The binder, an antibody Fv, covers a largely hydrophobic patch of strands on the molybdopterin synthase sulfur carrier subunit from Gammaproteobacteria, along with neighbouring loops and the C-terminal tail. Nothing here is measured: all structures and binding outcomes are predictions.

Target: MLKILYFARLRDEVGCSKELLQWQDHFASVNDIKTLLNQRGEPWQQAFSDNILHAVNQHVVQSDHAITDGDEIAFFPPVTGG

Starting design: VH: QVQLQESGPGLVKPSETLSLTCTVSGGSVDDEEYYWGWIRQPPGKGLEWIGSIFFGRITAYNPSLKSRVTISVDTSKNQFSLKMNSMTAADTAVYYCARGRSYDYLDDDDDGGSGFEYWGQGTLVTVSS VL: QSALTQPPSVSGAPGQRVAISCTGSSAYIGDDNSVHWYQQLPRTAPKLLIYGNDKRPSGVPDRFSGSQSGTSASLVITGLQPEDEADYFCQSIVKDTLYIVFGTGTKVTVL

Numbering runs sequentially along each chain. Binder residues are labelled heavy or light, and unlabelled residues belong to the target. Each mutant is built on and compared with the reference, the best design so far.

## Heavy I58T/T59H/G113W

In CDR-H2, heavy I58 packs against F7, A55 and F76, and heavy T59 hydrogen-bonds to Q58 and H59. Heavy G113 in CDR-H3 makes a backbone hydrogen bond with V79.

The mutant is predicted to bind far worse. Both larger replacements keep backbone bonds to the target, but heavy T58 reaches only F76. Lost hydrophobic packing is a plausible cause, though it is not isolated.

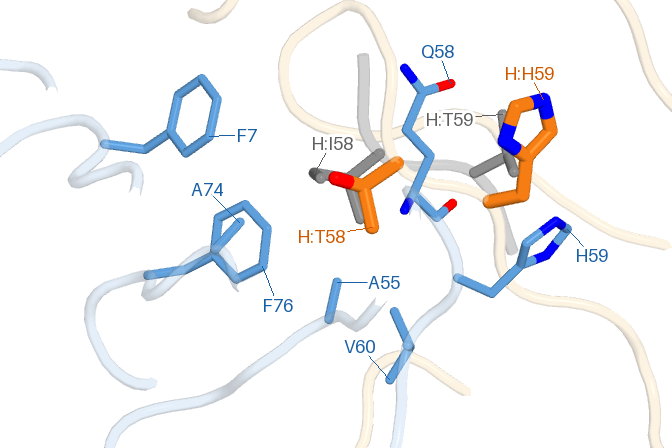
Heavy I58T/T59H near F7, Q58, H59 and F76, with old side chains gray, new ones orange and target residues blue. These views use one predicted model apiece and draw its polar contacts as dashes; the text follows the consensus of the predictions, so the two can differ.

## Light I100E

Light I100 in CDR-L3 has no steady target contact.

The predicted effect is positive, and this becomes the reference. The glutamate makes no steady contact either, so any benefit is probably indirect. Heavy Y103 takes over the backbone bond to V79 from heavy G113, and heavy F55 gains A8.

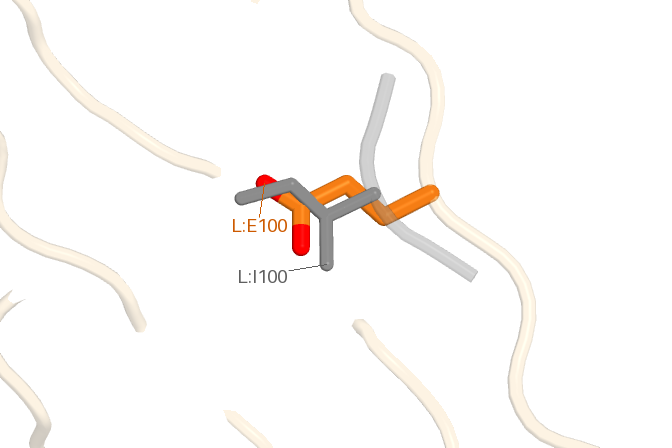
Light I100E, with no target residue close enough to draw.

## Heavy F54L/S102N, light L98A

Heavy F54 rests on V79, which heavy S102 only grazes. Light L98 lies against L53, V60 and V79.

Predicted affinity is lower. Both new heavy residues pack on V79, while light A98 keeps only V60. Shrinking two hydrophobic side chains at once may leave V79 less well covered.

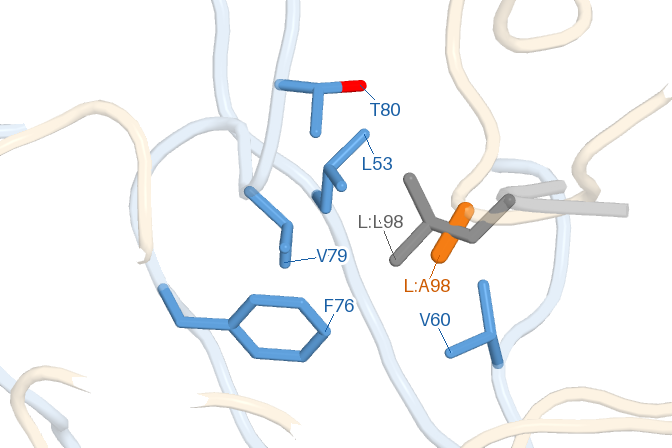
Light L98A with L53, V60 and V79.

## Heavy F55M/I58V

Heavy F55 contacts F7, A8 and F76, and heavy I58 contacts F7, A55 and F76.

The modelled interaction gets much weaker. The methionine loses A8 and the valine loses F7. Both are still hydrophobic, which suggests this aromatic patch needs a particular shape as well.

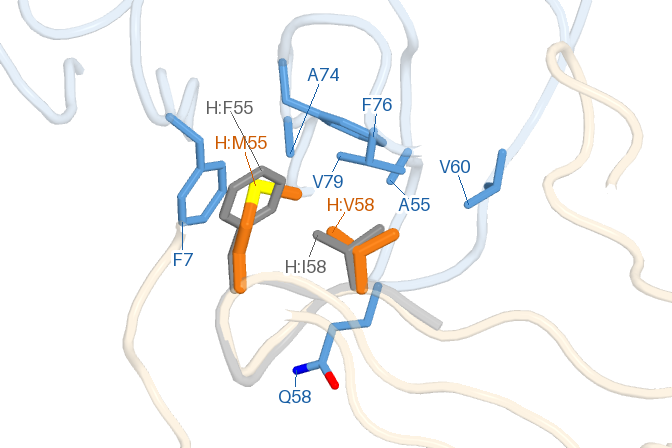
Heavy F55M/I58V against F7, A55 and F76.

## Heavy S114G

Heavy S114 in CDR-H3 makes no lasting contact with the target.

Predicted affinity is about the same, so the reference stays. The glycine just brushes T80, and heavy D104 loses its salt bridge to R9. The serine side chain seems to contribute little.

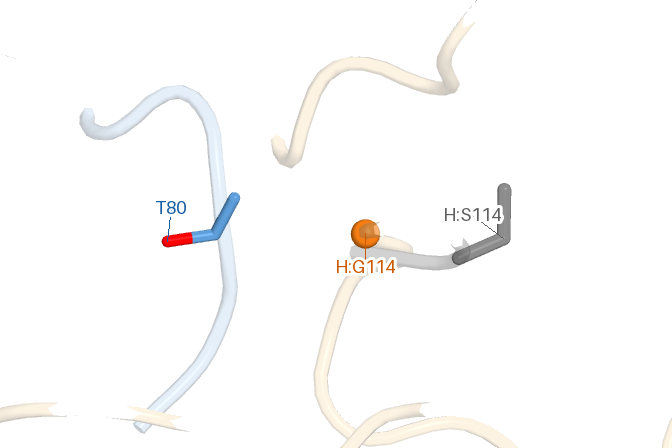
Heavy S114G near T80.

## Heavy G113A

Heavy G113 now only skims T80.

The predicted effect is neutral, and the glycine is kept. The alanine has no steady contact, so there appears to be room for a methyl group but nothing for it to grip.

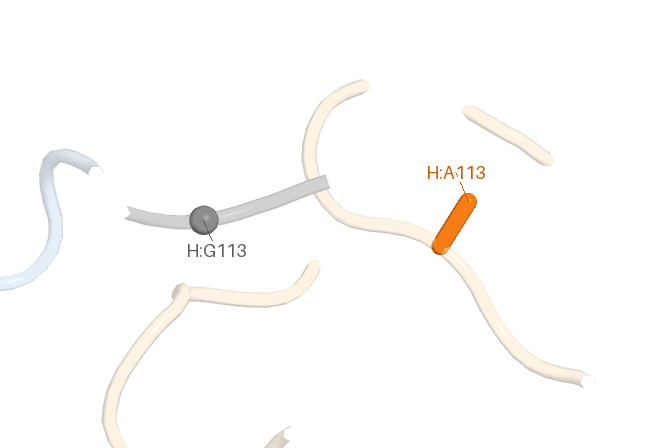
Heavy G113A, with the old binder laid onto the new pose and no target residue close enough to draw.

## Heavy D104E, light I93Y/L98A

Heavy D104 forms a salt bridge with R9 and packs on P77. Light I93 touches T80, and light L98 covers L53, V60 and V79.

This mutant is predicted to bind better and becomes the reference. Heavy E104 packs along R9 and P77, and light Y93 spans T80 and G81. Light A98 makes only glancing contacts, while heavy F54 and light E100 gain T80. Fuller coverage of the tail may explain the gain, but no mutation can be credited alone. Light L98A has now appeared with opposite outcomes, so its own effect is unclear.

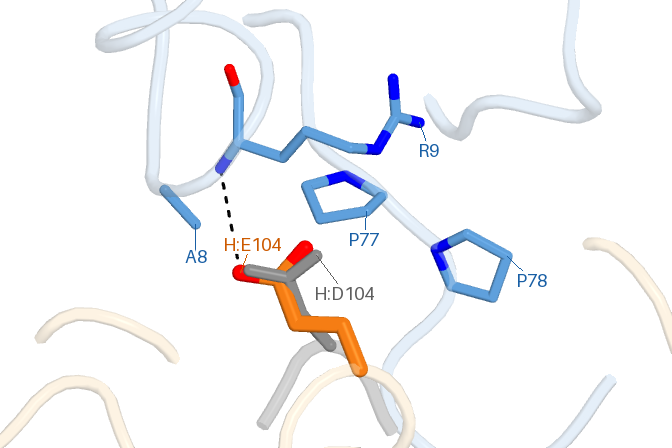
Heavy D104E beside R9 and P77.

## Light D96V/T97I

In CDR-L3, light D96 hydrogen-bonds to N51, and light T97 scarcely meets Q62.

The modelled interaction gets stronger, and both mutations are carried forward. Light I97 packs on Q62, and light V96 sits loosely by L53, V60, V61 and Q62. Removing a charge beside this partly nonpolar surface may be worth more than the lost hydrogen bond.

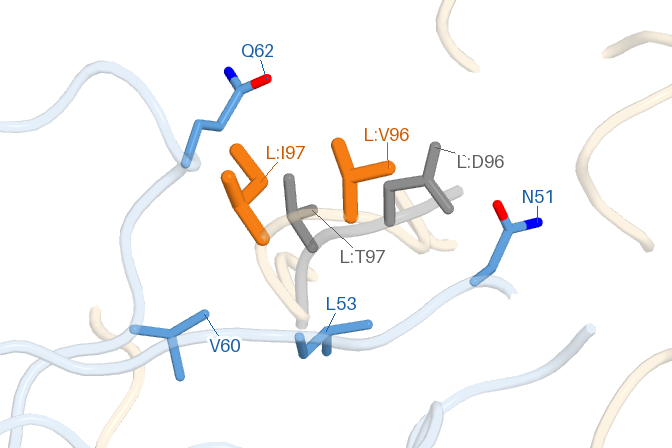
Light D96V/T97I near N51, L53, V60 and Q62.

## Heavy F55L/A60T, light V96D

Heavy F55 packs against F7, A8, F76 and V79, and heavy A60 against V60. Light V96 lightly touches L53 and V60 through Q62.

The predicted effect is strongly negative. Heavy T60 keeps V60, but heavy L55 loses A8 and V79, and light D96 returns without its bond to N51. The missing ring and the unpartnered charge are both plausible costs.

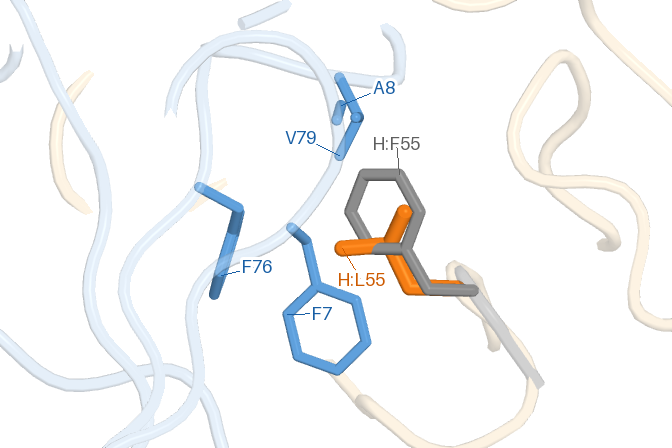
Heavy F55L with F7, A8, F76 and V79.

## Light K95L

Light K95 lies along G81 and G82 at the tip of the tail.

The mutant is predicted to bind worse. The leucine contacts P78 instead of the glycines. A long, flexible lysine probably suits the exposed tip better, and its charge may complement the terminal carboxylate, although no salt bridge is seen.

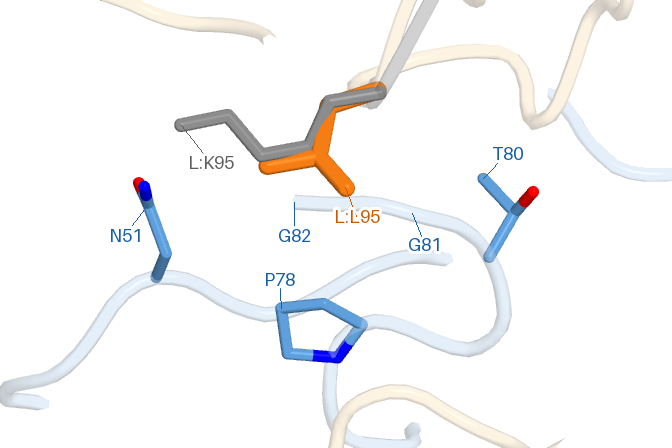
Light K95L among P78, G81 and G82.

## Heavy E32T/I58V/G112A

Heavy E32 in CDR-H1 forms a salt bridge with R11. Heavy I58 sits on F7, A55 and F76, and heavy G112 grazes T80 and G81.

Predicted affinity is much lower. Heavy T32 has no steady contact, and heavy Y103 loses its backbone bond to V79. Heavy A112 remains marginal. Heavy V58 keeps the isoleucine's partners this time, so the lost polar interactions are the more visible explanation.

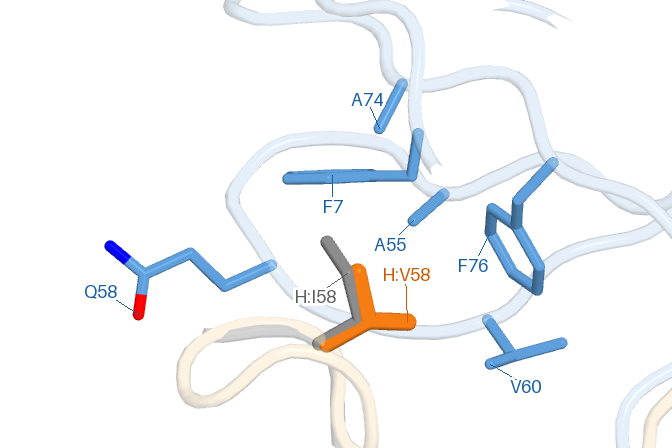
Heavy I58V against F7, A55 and F76.

## Heavy F54Y/S102K, light A98G

Heavy F54 packs on V79 and T80. Heavy S102 brushes V79, and light A98 brushes V79 and T80.

The modelled interaction gets far weaker, and the binder cannot be placed with confidence. There are therefore no new contacts to interpret, though a hydroxyl and a positive charge could be unwelcome around the nonpolar V79.

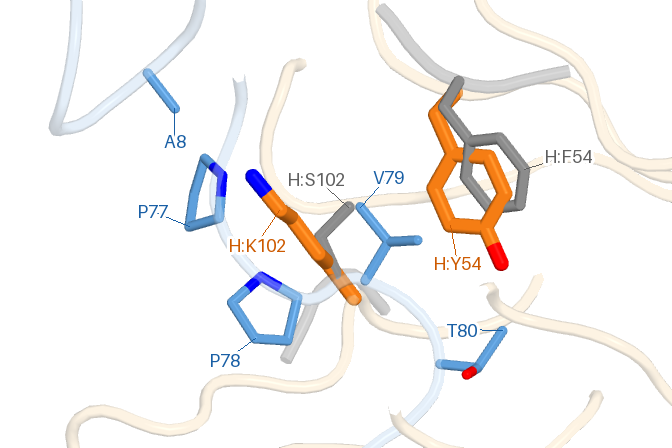
Heavy F54Y/S102K laid onto the earlier design's pose, near P78, V79 and T80.

## Heavy G113N, light Y93D/V96D

Light Y93 packs on T80 and G81, which heavy G113 only skims. Light V96 lies loosely by L53 and V60 through Q62.

This combination is predicted to bind much worse. Light D93 hydrogen-bonds to T80 and G81, but heavy D111 and light K95 both lose G82. Heavy N113 has no steady contact, and light D96 hardly engages. The new bonds may not repay the cost of drawing acidic groups out of water.

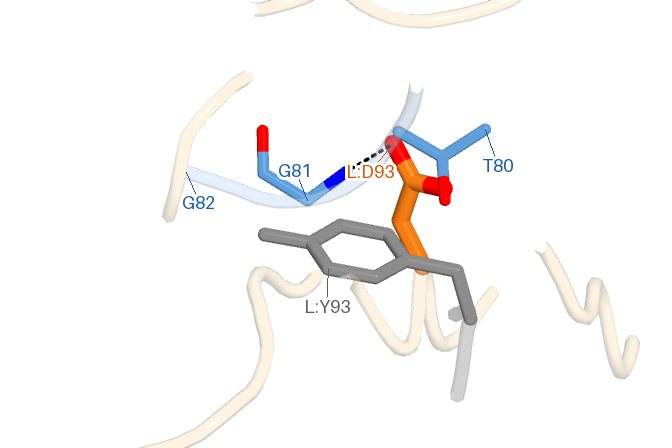
Light Y93D beside T80, G81 and G82.

## Heavy S102N, light Y93V/V96D

Heavy S102 grazes V79, light Y93 covers T80 and G81, and light V96 just reaches L53 and V60 through Q62.

The predicted effect is large and negative. Heavy N102 packs on V79, but light V93 loses G81 and heavy D111 loses its backbone bond to G82, suggesting a looser hold on the tail. Light D96 again finds no firm partner. Every mutant restoring it fares far worse, though always alongside other mutations.

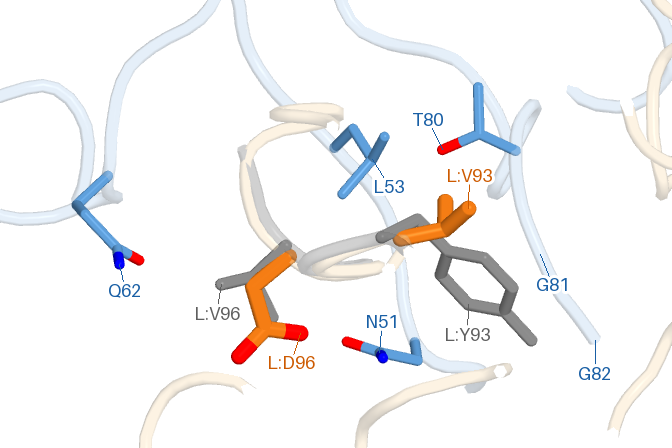
Light Y93V/V96D near L53, Q62, T80 and G81.

## Heavy Y61F, light I97M

Heavy Y61 rests on H59, and light I97 on Q62.

Predicted affinity is essentially unchanged, and the reference stays. Heavy F61 keeps H59, while light M97 contacts V61 as well as Q62. The hydroxyl and the isoleucine's branching both look dispensable.

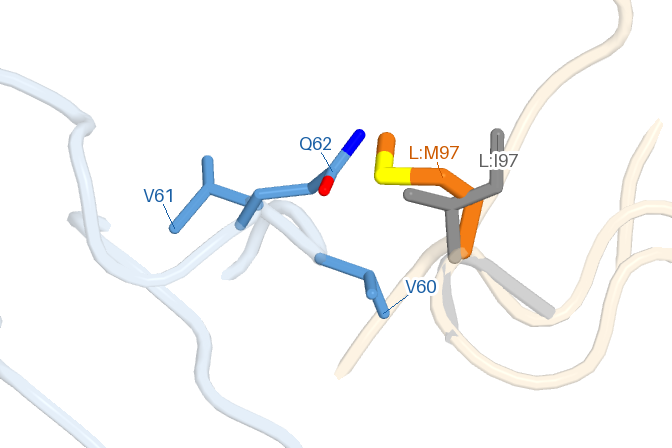
Light I97M beside V61 and Q62.

## What the target wants

The best design carries heavy D104E and light I93Y/D96V/T97I/L98A/I100E. It is predicted to bind far better than the start, with a confidently modelled interface.

Final design: VH: QVQLQESGPGLVKPSETLSLTCTVSGGSVDDEEYYWGWIRQPPGKGLEWIGSIFFGRITAYNPSLKSRVTISVDTSKNQFSLKMNSMTAADTAVYYCARGRSYEYLDDDDDGGSGFEYWGQGTLVTVSS VL: QSALTQPPSVSGAPGQRVAISCTGSSAYIGDDNSVHWYQQLPRTAPKLLIYGNDKRPSGVPDRFSGSQSGTSASLVITGLQPEDEADYFCQSYVKVIAYEVFGTGTKVTVL

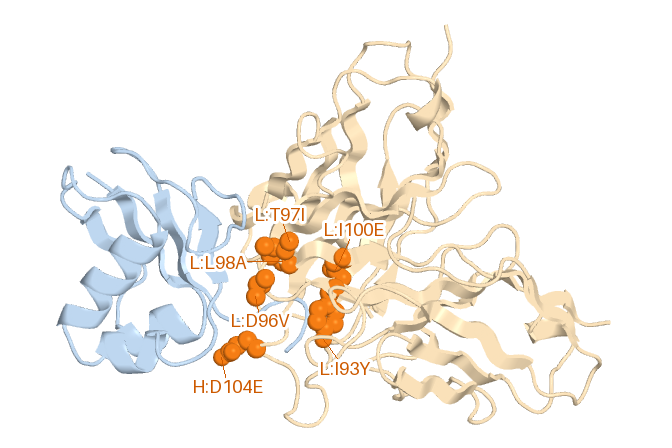
The final complex, with the target pale blue, the binder pale orange and side chains that differ from the start as orange spheres.

The predictions favor close hydrophobic packing on F7, A55 and F76, supplied by an aromatic ring at heavy 55 and isoleucine at heavy 58. Next to these, heavy T59 pairs with the backbone of Q58 and V60. Salt bridges surround the patch: heavy E32 to R11, heavy E104 to R9 and heavy R57 to E72.

Along the tail, they favor aromatics at heavy 54, heavy 103 and light 93, lysine at light 95, and intact backbone bonds from heavy Y103 to V79 and heavy D111 to G82. Nonpolar residues suit light 96 and 97, and glutamate at light 100 is preferred to isoleucine.

They argue against trimming heavy 55 or 58, removing the acid at heavy 32, placing aspartate at light 93 or 96, and crowding V79 with polar groups. These warnings rest on combined mutations, so each is less certain for any one position.